The target is a Crinkler effector protein N-terminal domain-containing protein from Mucoromycota: MADLLLLFCLADGESLSKRFSVKIAPTATVDELKKVIKDGNTSTFAGIDAKDLTLWRVSIPTINANGQDEVLFDNITTKEELLPDDELSDVFDRKPPKKTVHIMVQIPVESRQDIAAS

The starting design is a 92-residue minibinder: NNNSASARDAEIQRLAEELMDMVDELQKEGFPIKDIDKEMDLLQMIFDLMEGDYDVDPKLLQEIADEMEKNAKNENQRRFAKKLKRLVKLLQ

The predicted pose of the binder on its target:
């Protein structure tokens, strides 16, 4: 109903086939966005508090992904970390580019390494 | 006439808003759509219609609605598919 942004997100290291959407008010903060992302994707981010997610503004087209399922974060040259107090209306246009991943979500390095150690 | 077109546009936008409100719960259950690109295209088109942007693909929307209705596993998915079919009729 009211003003909403529709944003497409991808967790770091996942293929484009695993992207997901989030709806959120443009007056929300990045911190609130982390909570919405965690709440809608609890199995993907199991054991990770929303506040510990790092969000990056990106622009990854999905149209030219023929045969390209994997997105390599280090190869994305245009990326900007989103700070918790940033307001989404200051970061994103009301109509973000279509067929595009807008947000890359990173989990803490320690959480990823704990899986490998065991 | 213009009044009929304005009333149709208002109904399209109201249906799109109702569909968008249902999205949160369906995402948790999973949409009965096999292709993730179709699911994301669906969400984008509903969102666009809700904002009055009619640059959408009604044939694709109809195809998705038919797939959802055929594959629906619960009442929420069936309600979504039926409401989507109503929206598509207004676009034609």
């Amino acid at each position: 109903m009211a003003d909403l942004l529709l944003l497409f997100c991808l967790a770091d290291g996942e293929s484009l086939s695993k992207r997901f959407s989030v709806k959120i008010a443009p007056t929300a903060t990045v911190d609130e966005l982390k909570k919405v992302i965690k709440d809608g994707n609890t199995s993907t981010f199991a054991g990770i508090d929303a506040k510990d997610l790092t969000l990056w503004r990106v622009s990854i087209p999905t149209i030219n992904a023929n045969g390209q399922d994997e997105v390599l974060f280090d190869n994305i040259t245009t990326k900007e970390e989103l700070l918790p107090d940033d307001e989404l209306s200051d970061v994103f246009d009301r109509k973000p580019p279509k067929k595009t991943v807008h947000i890359m979500v990173q989990i803490p390095v320690e959480s990823r390494q704990d899986i490998a150690a065991s | 006439n213009n009044n009929s077109a304005s009333a149709r546009d208002a109904e399209i936008q109201r249906l799109a808003e109702e569909l968008m409100d249902m999205v949160d719960e369906l995402q948790k259950e999973g949409f009965p759509i096999k292709d993730i690109d179709k699911e994301m295209d669906l969400l984008q088109m509903i969102f666009d219609l809700m904002e009055g942007d009619y640059d959408v693909d009604p044939k694709l929307l109809q195809e998705i609605a038919d797939e959802m209705e055929k594959n629906a596993k619960n009442e929420n998915q069936r309600r979504f598919a039926k409401k989507l079919k109503r929206l598509v009729k207004l676009l034609q």

The binder's first two helices face the target's strands around Leu6, Phe8 and Ser21. Nearby lie the target's positively charged Arg19, Lys23, Arg94, Lys95, Lys98 and Lys99. Every structure and binding outcome here is computed rather than measured.

The first variant combines E17T, I36W, L43A and F47K, and sharply lowers predicted affinity. No reliable pose emerges, so the new contacts are unknown. Binder Phe47 originally rests on target Leu4, Leu5 and Leu6, making a charged lysine there one plausible culprit.

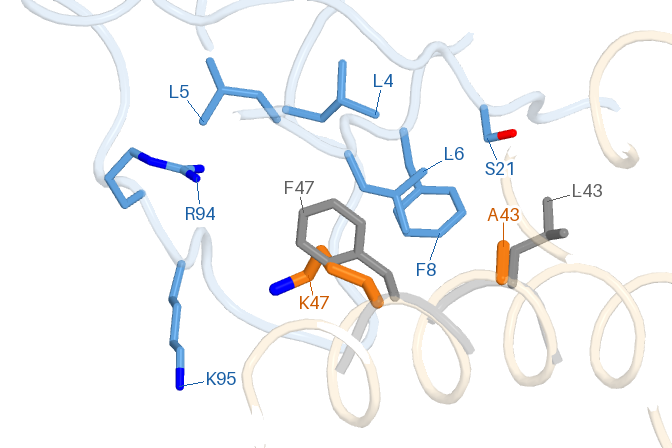
F47K and L43A overlaid on the earlier pose near target Leu4, Leu6 and Phe8, with old side chains gray, new ones orange and target residues blue. The close-ups each come from a single predicted structure, whose polar contacts are dashed; the text counts only contacts that most of the models share.

With F47M and E51D, predicted recognition is essentially intact. Methionine still meets target Leu4 and Leu6, though not Leu5, and aspartate preserves the salt bridge to target Arg94. Neither is carried forward, so the parent sequence, our best design so far, stays put.

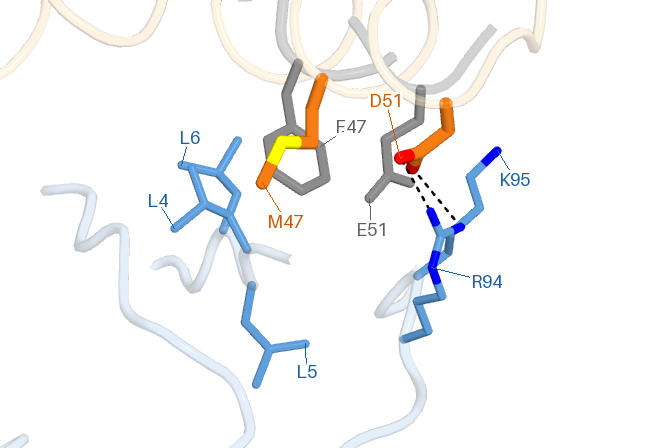
F47M and E51D beside target Leu4, Leu6 and Arg94.

The M20V and K28Q variant is predicted to bind about as well as its parent. Valine takes over the packing against target Lys23, and binder Lys28 has only a glancing contact to lose. Neither is kept.

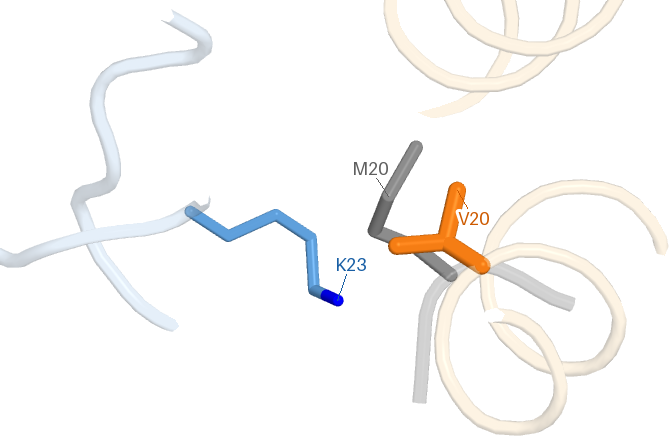
M20V beside target Lys23.

Grafting D37N and L43I onto the parent sequence improves its modelled grip. On helix 2, Asn37 trades a salt bridge with target Arg19 for a hydrogen bond to target Thr62. Where leucine only grazed the surface, Ile43 settles against target Leu6 and Phe8, suggesting a better hydrophobic fit. Either could be responsible, and both carry forward.

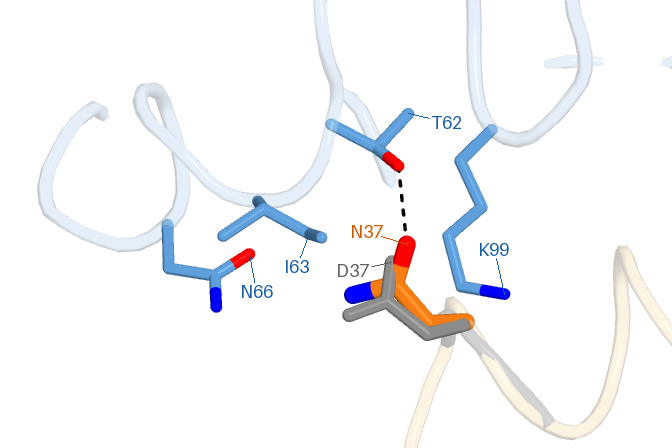
D37N near target Thr62 and Lys99, with the old binder overlaid on the new pose.

The binder carrying M20L, I43R, Q44I and E51Y shows a loss of predicted affinity. Its Tyr51 hydrogen-bonds to the backbone of target Ala2 and Leu4. However, its Arg43 gives up target Leu6 and brings positive charge close to target Arg19, which may outweigh that gain.

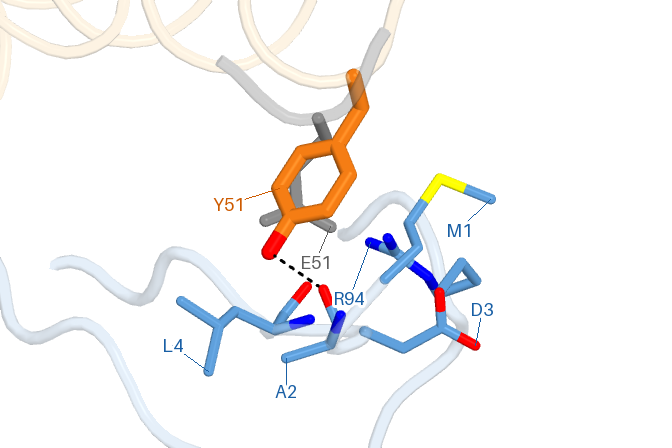
E51Y beside target Ala2, Asp3 and Leu4.

Together, Q27T, E39Q, D41E and E51R greatly lower computed affinity. Threonine loses the hydrogen bonds from binder Gln27 to target Ser21, and position 39 swaps its salt bridge with target Arg19 for a hydrogen bond. The whole pose also moves, making blame hard to assign.

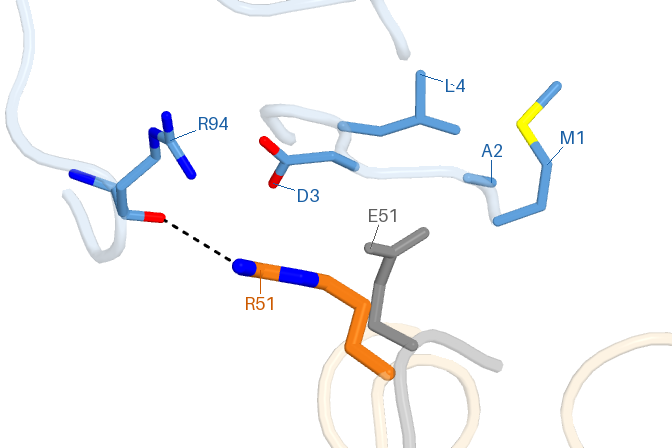
E51R near target Asp3, Leu4 and Arg94.

In the E51Q and D53E variant, predicted recognition is better. The parent's Glu51 now sits near target Asp3, so neutral glutamine plausibly relieves repulsion, despite making little contact itself. In the binder's adjoining loop, Glu53 maintains the salt bridge to target Lys95. Both mutations stay.

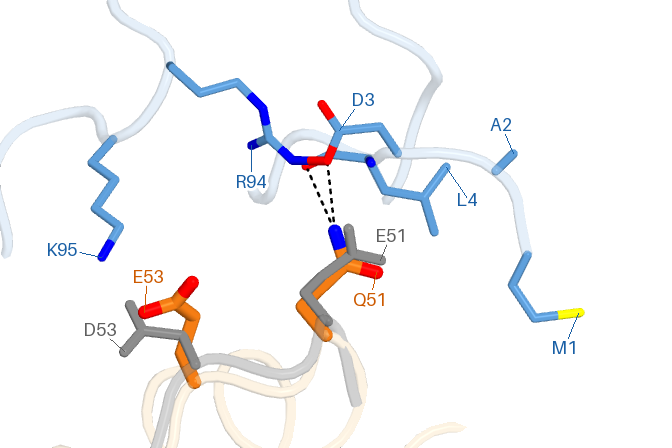
E51Q and D53E near target Asp3, Arg94 and Lys95.

Versus the parent sequence, the I36P, Q44E, M50R and R78K variant is predicted to be the stronger binder. Its Glu44 hydrogen-bonds to the backbone of target Lys99 and places negative charge beside target Lys98. Its Arg50 reaches target Leu4 and the Ala2 backbone, where methionine made little contact. Binder Pro36 retains a backbone hydrogen bond to target Arg19, while Lys78, on helix 4, has no lasting contact. All four carry forward, their separate contributions unresolved.

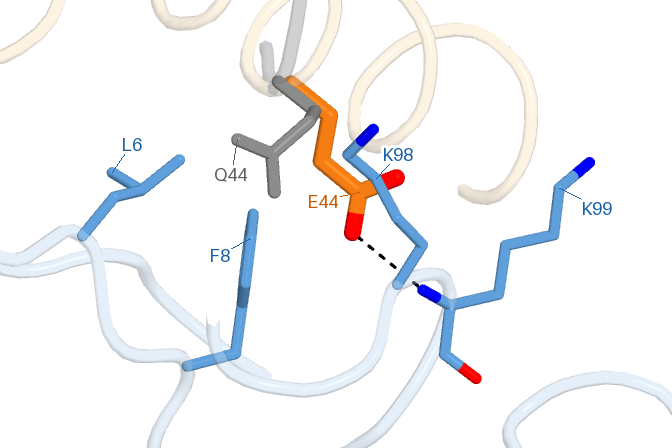
Q44E among target Phe8, Lys98 and Lys99.

Adding Q27V and P36G loosens the modelled grip. Valine cannot reproduce glutamine's hydrogen bonds to the side chain and backbone of target Ser21. Glycine keeps the backbone bond to target Arg19 but loses proline's packing against target Ser17.

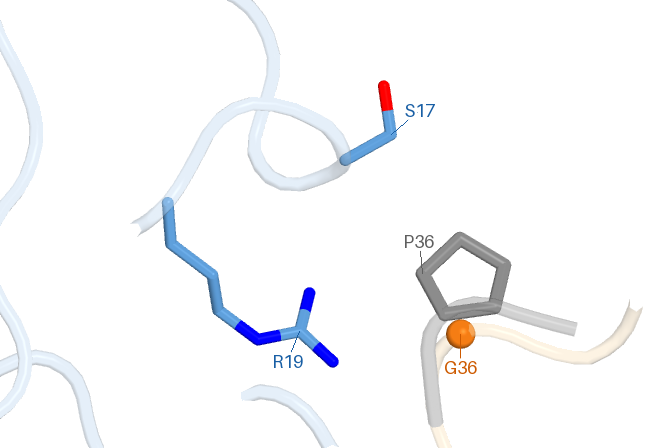
P36G beside target Ser17 and Arg19.

The binder carrying Q27W and F47L shows a large loss of predicted affinity. Tryptophan leans on target Phe20 instead of bonding to Ser21, and the smaller leucine no longer reaches target Leu5. Since an earlier variant tolerates losing Leu5, the missing hydrogen bonds look more suspect.

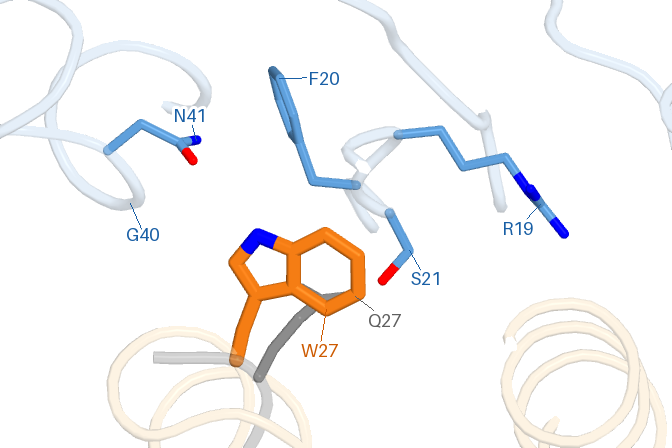
Q27W near target Phe20 and Ser21.

Against the same parent sequence, K28R and D48N lower computed affinity. Arginine only brushes target Gly40, where lysine was packed. Neutral asparagine also removes the salt bridge from binder Asp48 to target Lys98, and either loss could matter.

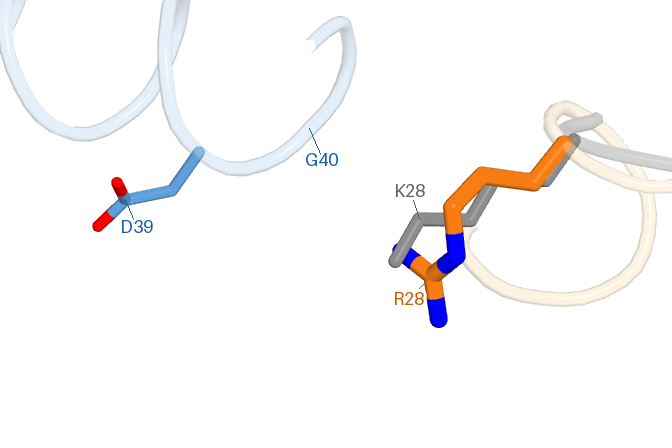
K28R beside target Asp39 and Gly40.

With D48N and E53Q, predicted recognition is far poorer. Both acids become similarly sized amides, and the salt bridges to target Lys98 and Lys95 disappear. This suggests that charge itself matters along this lysine-rich loop.

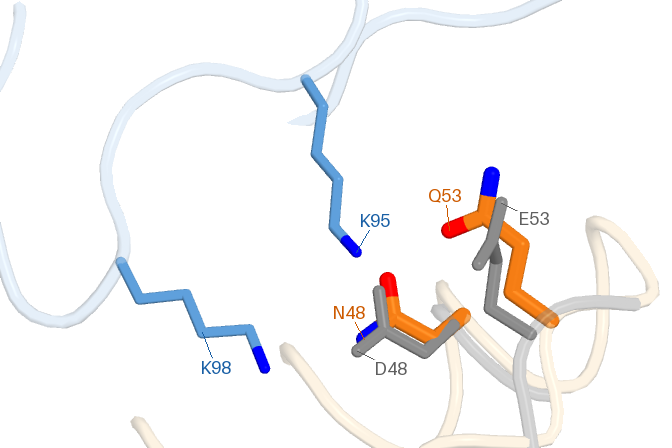
D48N and E53Q beside target Lys95 and Lys98.

The Q27R, N37L, R50I and E53P variant is expected to be a much weaker binder. It loses hydrogen bonds to target Ser21, Arg19 and Ala2, plus the salt bridge to target Lys95. New contacts from binder Arg27 to target Phe20 and Asn41 apparently cannot compensate.

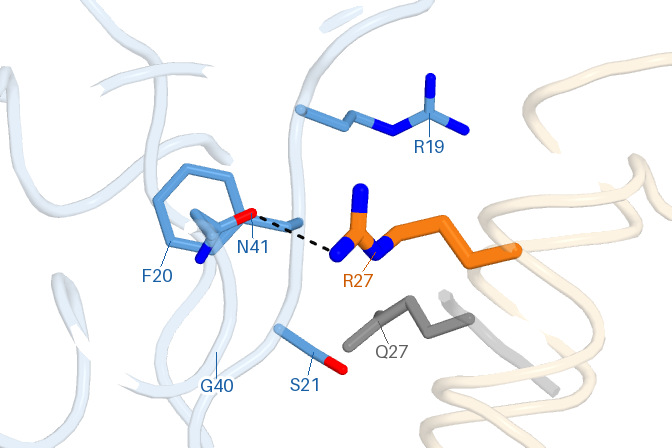
Q27R near target Phe20, Ser21 and Asn41.

Grafting M20I and I43V onto the parent sequence greatly loosens its predicted grip. Binder Ile20 still meets target Lys23, and binder Val43 still meets target Leu6 and Phe8, so the contacts do not explain the drop. The smaller valine may fill its space less well.

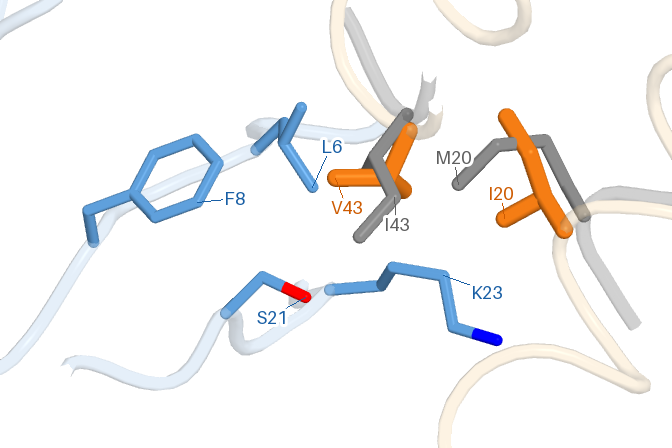
I43V and M20I near target Leu6, Phe8 and Lys23.

The binder carrying P36K, I43V, F47W and Q51M shows a steep loss of computed affinity. Tryptophan retains phenylalanine's leucine partners and adds target Lys23, but binder Arg50 loses its hold on target Ala2 and Leu4. I43V recurs in a poor result, though it is never tested alone.

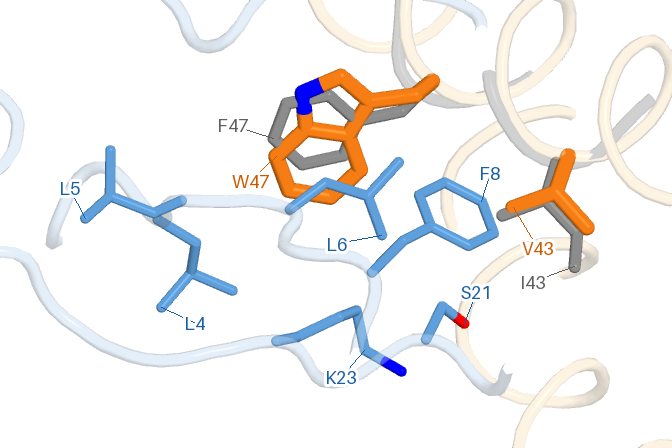
F47W and I43V near target Leu4, Leu6, Phe8 and Lys23.

Combining P36F, D41E, E44D and E53P sharply lowers predicted affinity. Phenylalanine finds new packing, including target Leu16 and Thr62, and binder Glu41 keeps the salt bridge to target Lys99. But the binder's shorter Asp44 misses target Phe8 and the Lys99 backbone, and proline abandons target Lys95, losses that may dominate.

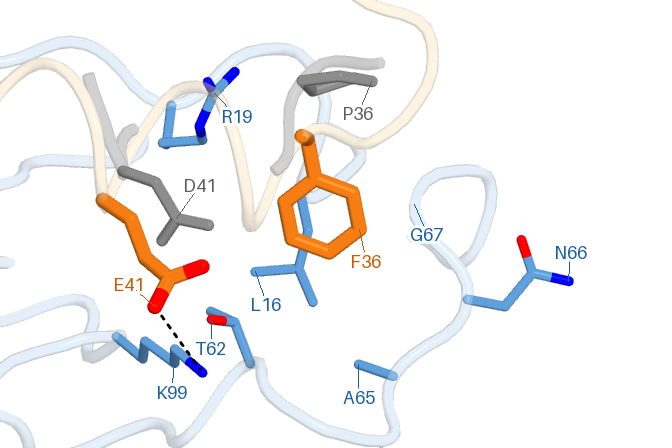
P36F and D41E near target Leu16, Arg19, Thr62 and Lys99.

In the I43M and R50L variant, modelled recognition is poorer. Methionine holds on to target Phe8 but not Leu6. Leucine has no side-chain donor to replace arginine's hydrogen bond to target Ala2, and it also loses target Leu4.

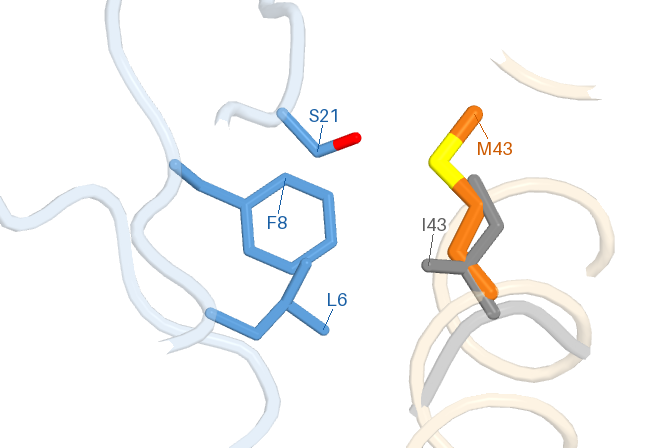
I43M beside target Leu6, Phe8 and Ser21.

The M20E and V23L variant is predicted to bind far more weakly than its parent. Binder Glu20 lies against target Lys23 without forming a salt bridge, and the backbone hydrogen bond there disappears. Binder position 23 goes from a faint contact to no steady one. The binder's distant Arg50 also loses its contacts, hinting that these helix 1 mutations disturb the wider fit.

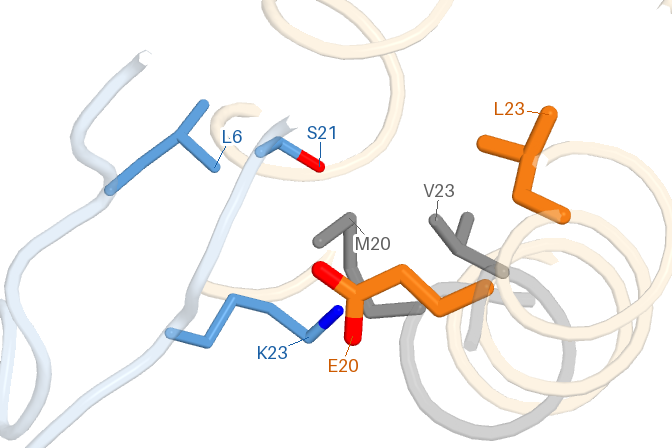
M20E and V23L near target Ser21 and Lys23.

The best design overall carries I36P, D37N, L43I, Q44E, M50R, E51Q, D53E and R78K. It has a confidently modelled interface and is predicted to bind far better than the start: NNNSASARDAEIQRLAEELMDMVDELQKEGFPIKDPNKEMDLIEMIFDLRQGEYDVDPKLLQEIADEMEKNAKNENQKRFAKKLKRLVKLLQ

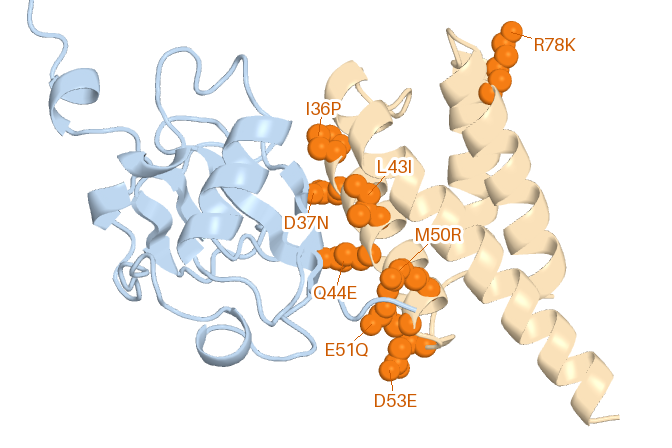
The final complex, with the target pale blue, the binder pale orange and side chains that differ from the start as orange spheres.

The predictions favor a hydrophobic center on helix 2, with binder Met40, Ile43 and Phe47 covering target Leu4, Leu5, Leu6 and Phe8. Around it they favor acids facing lysines: binder Asp24, Asp41, Asp48 and Glu53 pair with target Lys23, Lys99, Lys98 and Lys95, respectively. Hydrogen bonds complete the interface, from binder Gln27 to target Ser21, from binder Asn37 and the Pro36 backbone to target Arg19, and from the binder's long Glu44 and Arg50 side chains to the target's backbone. Neutral glutamine appears to suit position 51, near target Asp3.

Because the mutations come in groups, the warnings are inferences. The predictions argue against putting positive charge at binder positions 43 or 47, shrinking Ile43, replacing Gln27, or removing the acids at 48 and 53.